Scientist: The nanobody covers a mostly helical face of a STAS domain-containing protein from Amycolatopsis, where small and hydrophobic side chains lie among charged ones.

The target sequence is MTEDQWLPLSGSVVETIIQLHVRKEPGATVVSVEGEVDLLTAPRLAAVLTEQADGPAGLLVADLSTVDFFGAAGLEALAQAQRRAVRAGVSFRLVAGPQVRRLLSLLQSEQPLHVYESLAEAIG

The starting nanobody is QVQLQESGGGLVQPGGSLRLSCAASGSISSFLAMGWYRQPPGKQREWVATIFRSGDTMYADSVKGRFAISRDNAKNTVYLQMNDLKPEDTAVYYCNAFNLLTDSWGQGTQVTVSS

Predicted complex (target, then binder):
């Protein structure tokens, strides 16, 4: 178990907790997200996803099934990751529960996000 | 441990411009992202802009079209060009750098937009 992606913000900022775990599977990279994705943390999610989209695997999976909160800023992070994956020729798939799926239904996109109910289904 | 130092803040009238700099004590090429946050008087810190290692950028809605983030890897420096400044842009601006292991913050630079 790794918690090296979590660090408190310095100064008088209220602590925002997000944990991002990168795991290499055969033919896929999985980024698992725990905690809250909001205005403060969404750039971190986007940064990890865009970095992994440049990696050698042909499939990138964002596993959002265990997030505590996922706000509209998270949608922009996913859109950023999708744009990068398309440019890199990498398939981008999501694992998401009902809350995130409802938010995704509000997106208008020429590049649809491929959403699955479980990690096993997303990896194939 | 990379240290970040902001500069370029100051007092400016509404509609004016400022360019903030964030100088790093070492190479910035290893960070996944660098960016700017701000803390307005009496409010919590809020995100402003991010530049990713890829060169892609992302902005908070409140600053889109007015602010531009950029970087110079040779100088280990990230910039925030702030145009069309408004009183609500008044804040302490903090530079941030992030990778898988670390989340580094600068000490902040004051920007005040007032008549």

Numbering is sequential along each chain, with no antibody scheme. What holds the two together?

Colleague: All structures and effects here come from prediction, so real binding may differ. The binder's Phe52 in CDR2 and Phe98 in CDR3 flank the target's Ala47, while framework Tyr37 and Trp47 meet its Leu40 and Pro43. The binder's Arg53, Asp56 and Asp103 form salt bridges with the target's Glu51, Arg87 and Arg44, respectively.

Scientist: What does L101N do in CDR3?

Colleague: Computed binding goes up. Leu101 has no lasting contact, whereas asparagine packs against and hydrogen-bonds to the target's Gln19, and bonds to the backbone of Leu20. The binder's Leu100 also gains contact with Leu20. A short amide seems to suit this strand's exposed polar groups. The mutation enters the working design, the best so far, against which each round is compared.

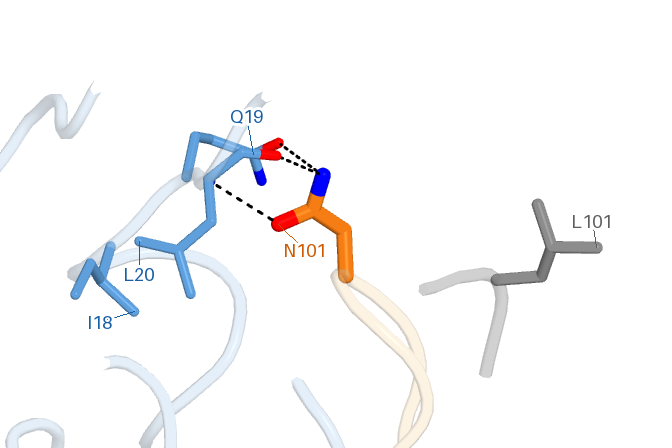
L101N near the target's Gln19 and Leu20, with the old side chain gray, the new one orange and target residues blue. Only one of the repeated predictions is pictured each time, with dashes for its possible hydrogen bonds; a bond that most other predictions lack is treated as absent in the text.

Scientist: And N101W at the same position?

Colleague: It lowers computed binding. The pose shifts, tryptophan finds no stable partner in place of the target's Gln19 and Leu20, and the binder's Leu100 loses Leu20 too. The bulky ring apparently cannot reproduce the amide's bonds, so Asn101 stays.

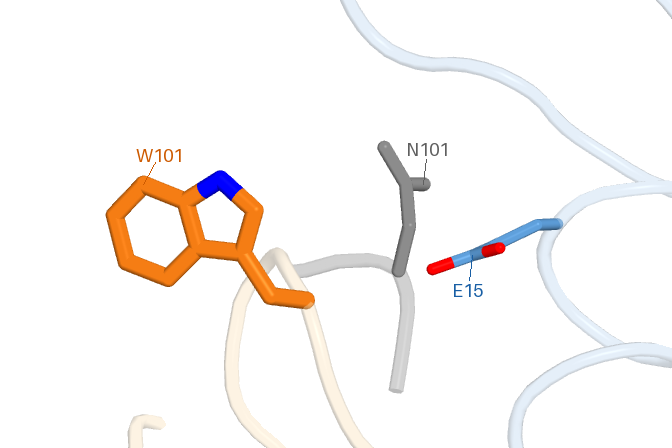
N101W with the target's Glu15.

Scientist: What about D56S and M58Y in CDR2, with L100I in CDR3?

Colleague: Computed binding drops sharply, and no reliable pose emerges. The original residues reach the target's Arg87, Gln80, and Leu20 and Val48, respectively. Lost charge or altered packing could be responsible, but this round cannot separate them.

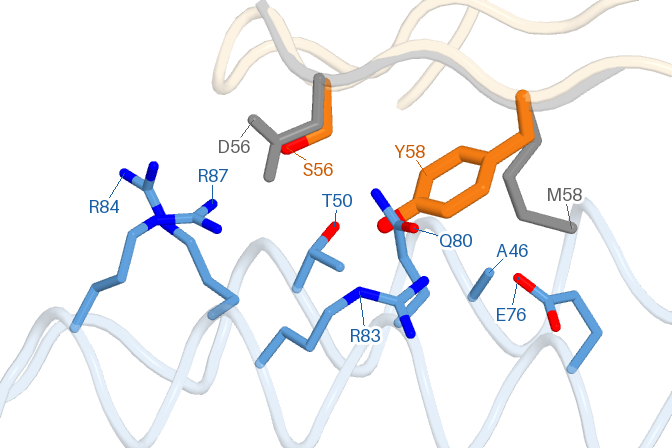
M58Y and D56S overlaid on the earlier pose, near the target's Gln80 and Arg87.

Scientist: How does F98Y fare?

Colleague: Computed binding holds about level. Tyrosine keeps the ring's contacts with the target's Arg44 and Ala47 but loses Val48, and its hydroxyl gains no bond. The working design retains Phe98.

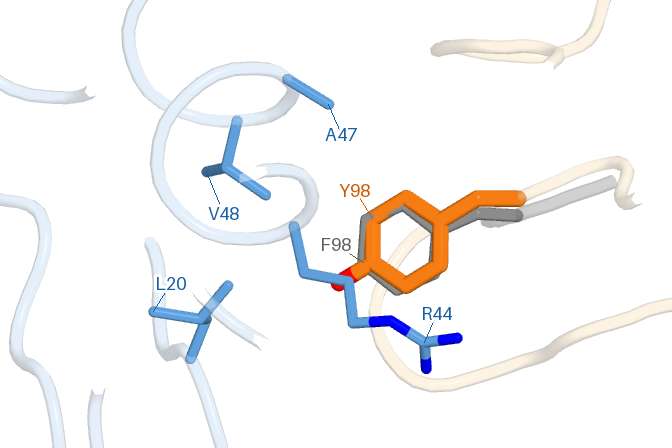
F98Y beside the target's Arg44, Ala47 and Val48.

Scientist: Suppose we combine A33G in CDR1 with F52G and S54N in CDR2.

Colleague: Up goes computed binding, and all three are kept. Asn54 hydrogen-bonds to the target's Thr50 and rests against Arg84, which serine only grazes. The binder's Leu100 also reaches the target's Val22. However, Gly33 gives up a faint touch on Ala47, Gly52 loses the ring's packing on Ala46, Ala47 and Gln80, and the binder's Asp56 loses its Arg87 bridge. No single mutation can take the credit.

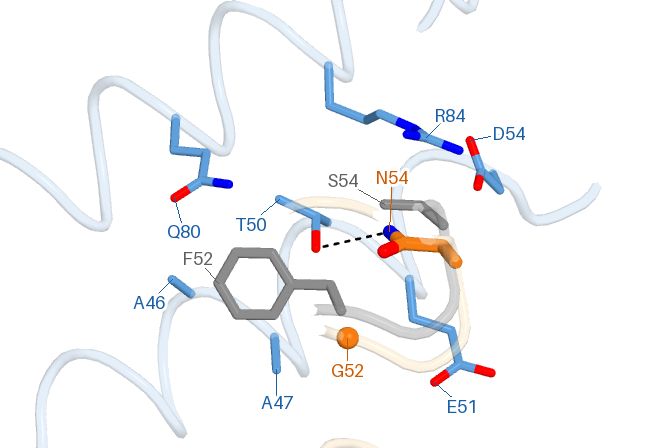
S54N and F52G near the target's Ala47, Thr50 and Arg84.

Scientist: What happens with F98D?

Colleague: There is a steep fall in computed binding, with no dependable pose. Although aspartate might seem a match for the target's Arg44, it removes the ring covering that residue and Ala47. This spot probably needs a broad nonpolar surface.

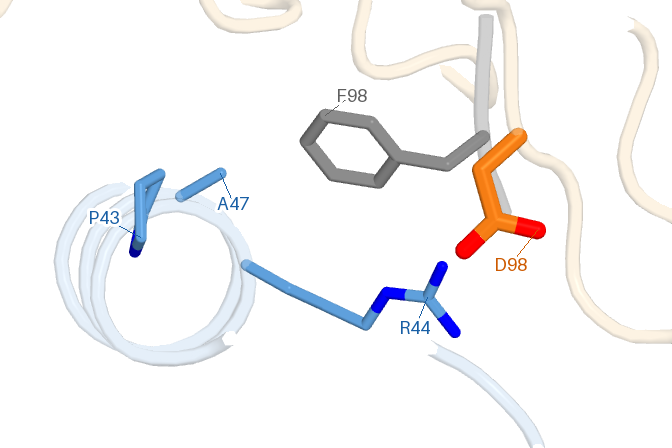
F98D overlaid on the earlier pose, beside the target's Arg44 and Ala47.

Scientist: And L32K in CDR1, together with R53K and N101G?

Colleague: Computed binding goes far down, and the placement becomes uncertain. Leu32 only brushes the target's Ala47, Val48 and Glu51, but Arg53 bridges to Glu51 and Asn101 holds the strand at Gln19 and Leu20. Lysine keeps arginine's charge without its shape, and glycine has no amide side chain. Any of the three could contribute.

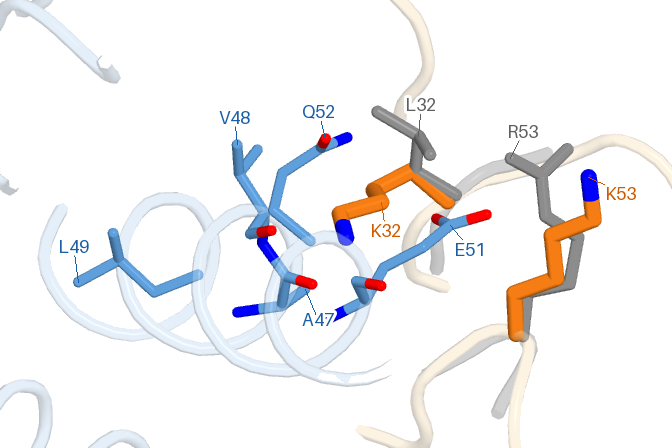
L32K and R53K overlaid on the earlier pose, near the target's Val48 and Glu51.

Scientist: What does N101Q give?

Colleague: A decline in computed binding. Glutamine still bonds to the backbone of the target's Leu20 but no longer packs against Gln19. With an amide one carbon longer, the fit seems poorer, so Asn101 remains.

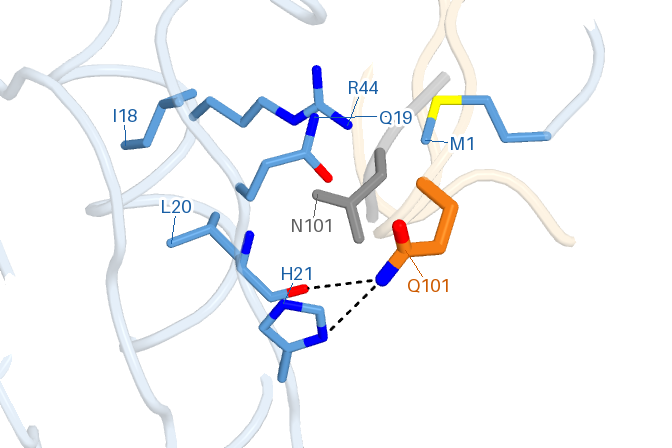
N101Q beside the target's Gln19 and Leu20.

Scientist: How about D56G?

Colleague: Computed binding goes down. In the working design, Asp56 lies against the target's Arg84 and forms a salt bridge with it, and glycine does neither. A new hydrogen bond from the binder's Asn54 to the target's Asp54 apparently cannot make up for the lost charge pair.

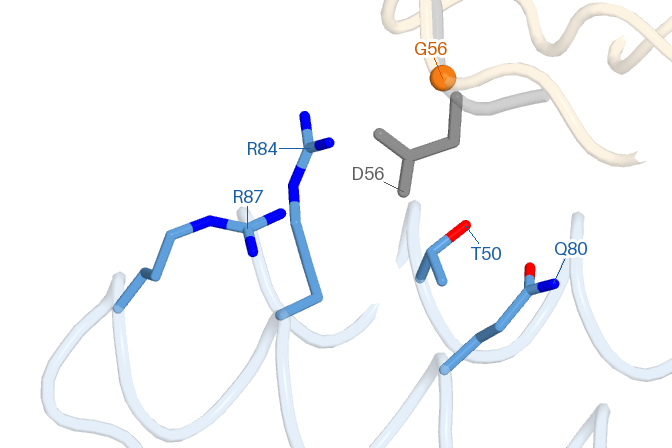
D56G near the target's Arg84 and Arg87.

Scientist: What if G52F puts the phenylalanine back?

Colleague: That raises computed binding, and it is carried forward. Where glycine makes no lasting contact, the ring covers the target's Ala46, Ala47, Thr50 and Gln80. Small helix side chains plausibly leave it room to lie close. The binder's Asp56 regains Arg87, though Asn54 loses its bond to the target's Thr50. This suggests the earlier triple gained through A33G, S54N or both, despite losing the ring.

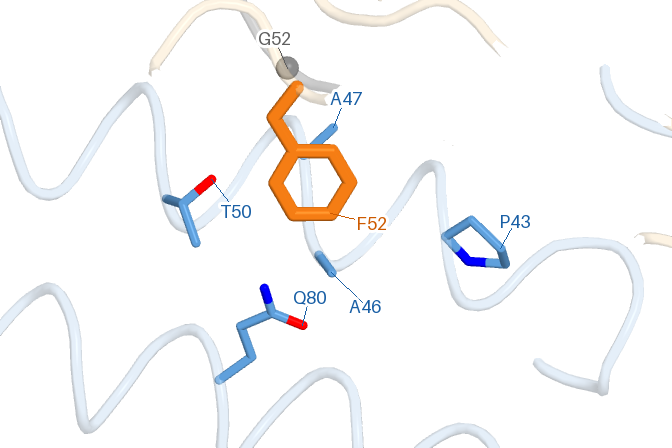
G52F with the target's Ala46, Ala47, Thr50 and Gln80.

Scientist: And F98Y in this new background?

Colleague: This time computed binding falls. Tyrosine keeps the target's Arg44 and Ala47, adding packing and a backbone hydrogen bond at Pro43. The binder's Leu32 and Trp105 gain contacts too, while its Tyr37 loses the target's Val14. These changes do not clearly explain the decline, but they show that added contacts need not help.

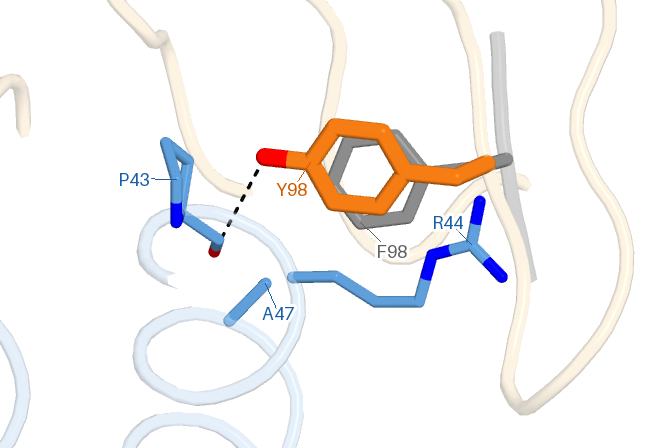
F98Y beside the target's Pro43, Arg44 and Ala47.

Scientist: What comes of T57L in CDR2 with F98Q and D103H in CDR3?

Colleague: Computed binding decreases, and the nanobody adopts a different pose. Position 57 trades a faint touch on the target's Gln80 for a bond to His114. Position 98 leaves Arg44 and Ala47 for Val86, Ala88 and Gly89, and position 103 leaves Glu15 and Arg44 for the backbone of Arg87. Losing both the ring and the acid may loosen CDR3 from its site.

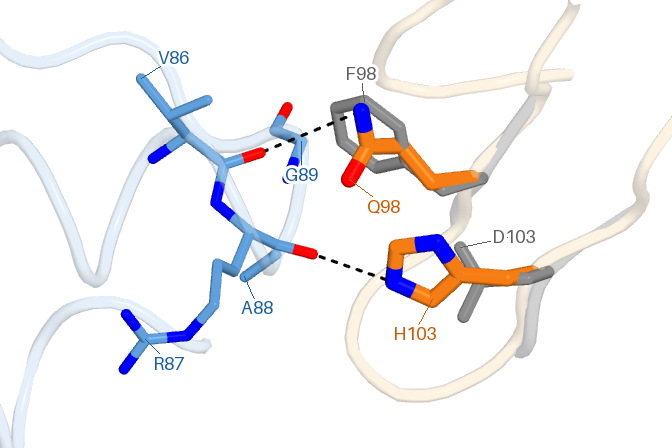
F98Q and D103H near the target's Val86, Arg87, Ala88 and Gly89.

Scientist: Take N54S, D56K and L100F together.

Colleague: Computed binding plunges, leaving no trustworthy pose. Asn54 packs against the target's Arg84, and Asp56 bridges to both Arg84 and Arg87, which would likely repel lysine. Leu100 fits against the target's Leu20, Val22 and Val48, where a ring might be crowded. The individual effects are unresolved.

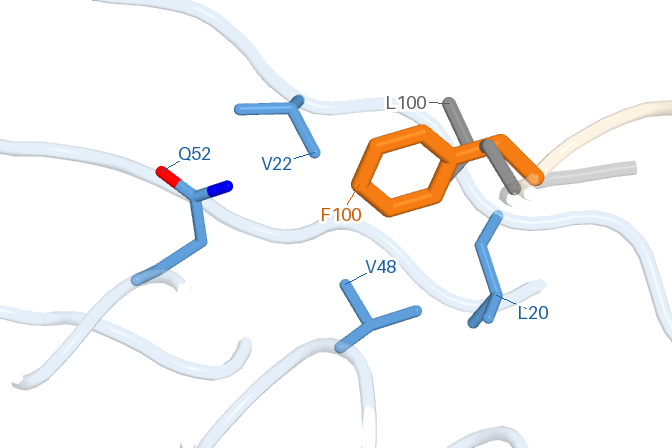
L100F overlaid on the earlier pose, among the target's Leu20, Val22 and Val48.

Scientist: How do F52M, N54Y and D103Y perform?

Colleague: They bring computed binding down a long way. Methionine keeps the target's Ala46 and Ala47 but loses Thr50 and Gln80. Tyr54 adds Glu51 to the Arg84 contact. Tyr103 packs on Val14 and Arg44, giving up the Arg44 salt bridge and the bonds to Glu15. The binder's Asp56 also loses Arg87, Tyr37 loses Val14, and Asn101 loses its Gln19 packing. The new aromatic contacts seem poor compensation.

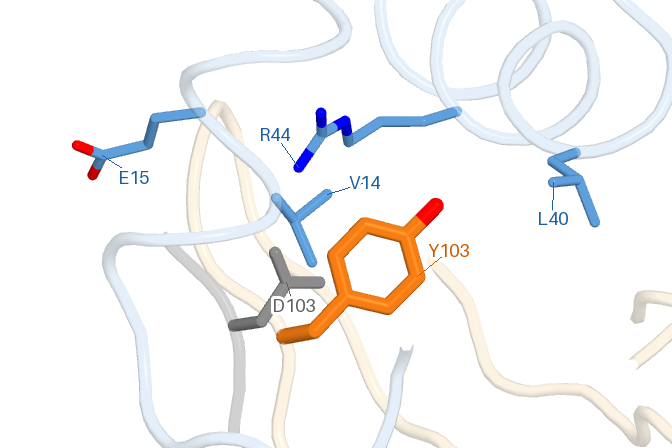
D103Y near the target's Val14, Glu15 and Arg44.

Scientist: What about R53Q alone?

Colleague: The drop in computed binding is large. Arginine forms a salt bridge with the target's Glu51, while the shorter, neutral glutamine holds on to nothing. As the only mutation, it points to that charge pair as a major anchor.

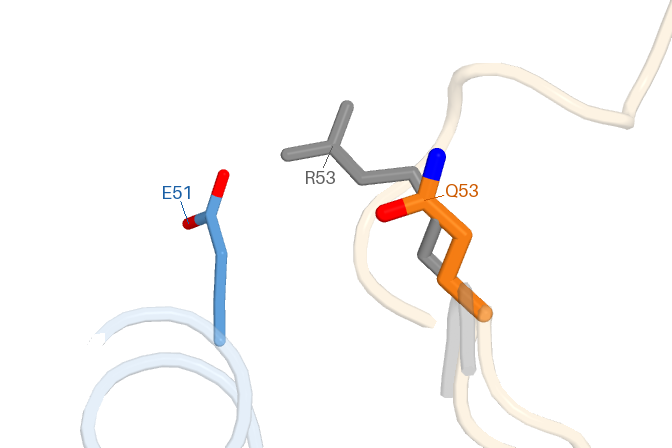
R53Q with the target's Glu51.

Scientist: And D103N?

Colleague: Computed binding goes down. Aspartate sits close to the target's similarly charged Glu15, but also bridges to Arg44. Asparagine hydrogen-bonds to both, and new backbone bonds form with the target's Val13 and Glu15. Yet the salt bridge is gone, and the binder's Tyr37, Asn54 and Leu100 each lose a packing contact. The attraction seems to outweigh the nearby repulsion.

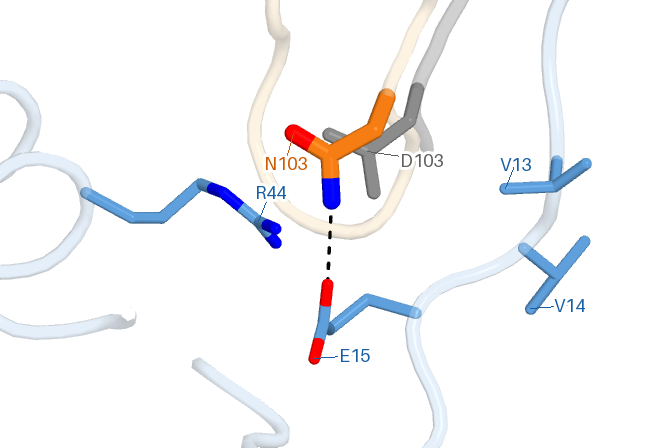
D103N among the target's Val13, Val14, Glu15 and Arg44.

Scientist: What is the effect of L32N, D56S and N101L?

Colleague: Computed binding sinks heavily, with no credible pose. The mutations replace the residues that pack on the target's Glu51, bridge to Arg84 and Arg87, and hold Gln19 and Leu20. Earlier rounds favor Asp56 and Asn101 individually, but the role of L32N is unknown.

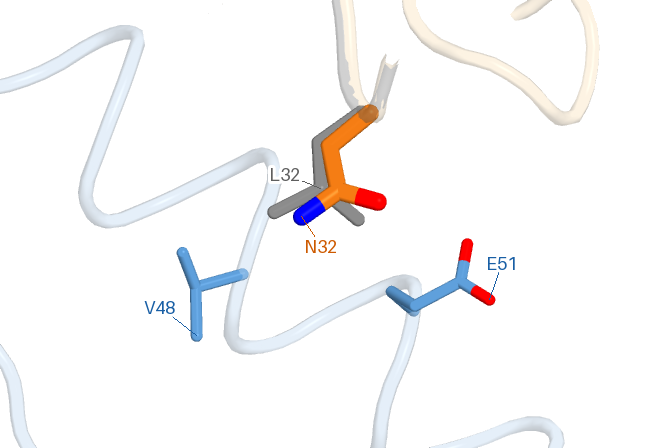
L32N overlaid on the earlier pose, near the target's Val48 and Glu51.

Scientist: And D56S with N99T and N101P?

Colleague: Again computed binding goes steeply down, and the pose is unresolved. Asn99 in CDR3 hardly meets the target's Arg44, but serine removes the charge facing Arg84 and Arg87. Proline removes the amide that binds the Leu20 backbone and may also distort the loop. The blame cannot be apportioned.

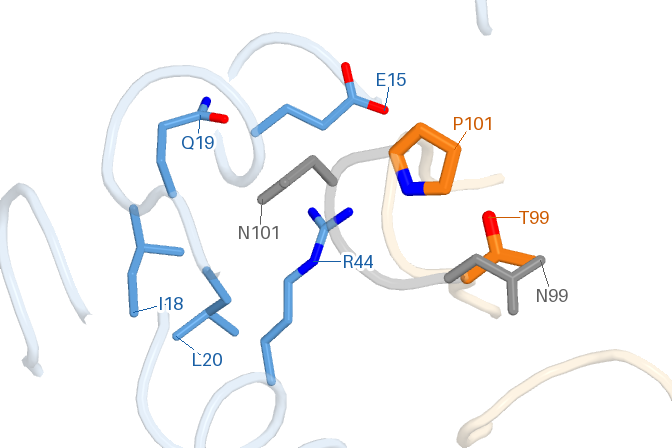
N101P and N99T near the target's Gln19, Leu20 and Arg44.

Scientist: Which design comes out best overall?

Colleague: The one formed when Phe52 returns, carrying A33G, S54N and L101N. Its computed binding is far above the start, and its interface is confidently predicted.

Its sequence is QVQLQESGGGLVQPGGSLRLSCAASGSISSFLGMGWYRQPPGKQREWVATIFRNGDTMYADSVKGRFAISRDNAKNTVYLQMNDLKPEDTAVYYCNAFNLNTDSWGQGTQVTVSS

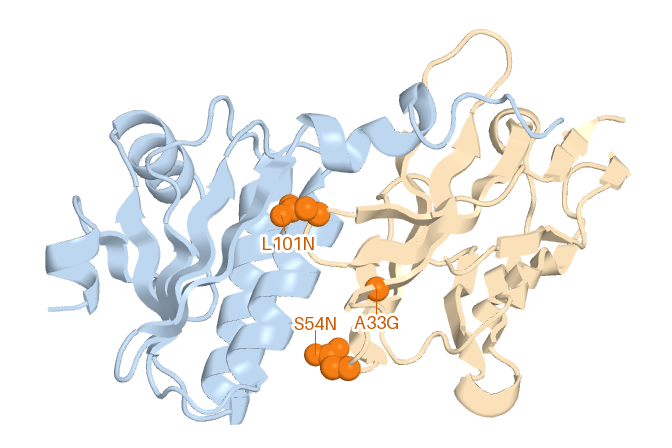
The final complex, with the target pale blue, the binder pale orange and side chains that differ from the start as orange spheres.

Scientist: So what does this target want from a binder?

Colleague: The predictions favor phenylalanines at binder positions 52 and 98, covering the helix around the target's Ala47. Around them, they favor matched charges: Arg53 for the target's Glu51, Asp56 for Arg84 and Arg87, and Asp103 for Arg44. A short amide at 101 suits the strand at Gln19 and Leu20, with the binder's Leu100 filling the hydrophobic patch alongside. Gly33 and Asn54 are supported only as a pair, and the framework contacts of Tyr37, Trp47 and Trp105 are untested. The predictions argue against removing those charges, putting an acid at 98, shrinking 52 to glycine, or placing a longer or hydrophobic side chain at 101.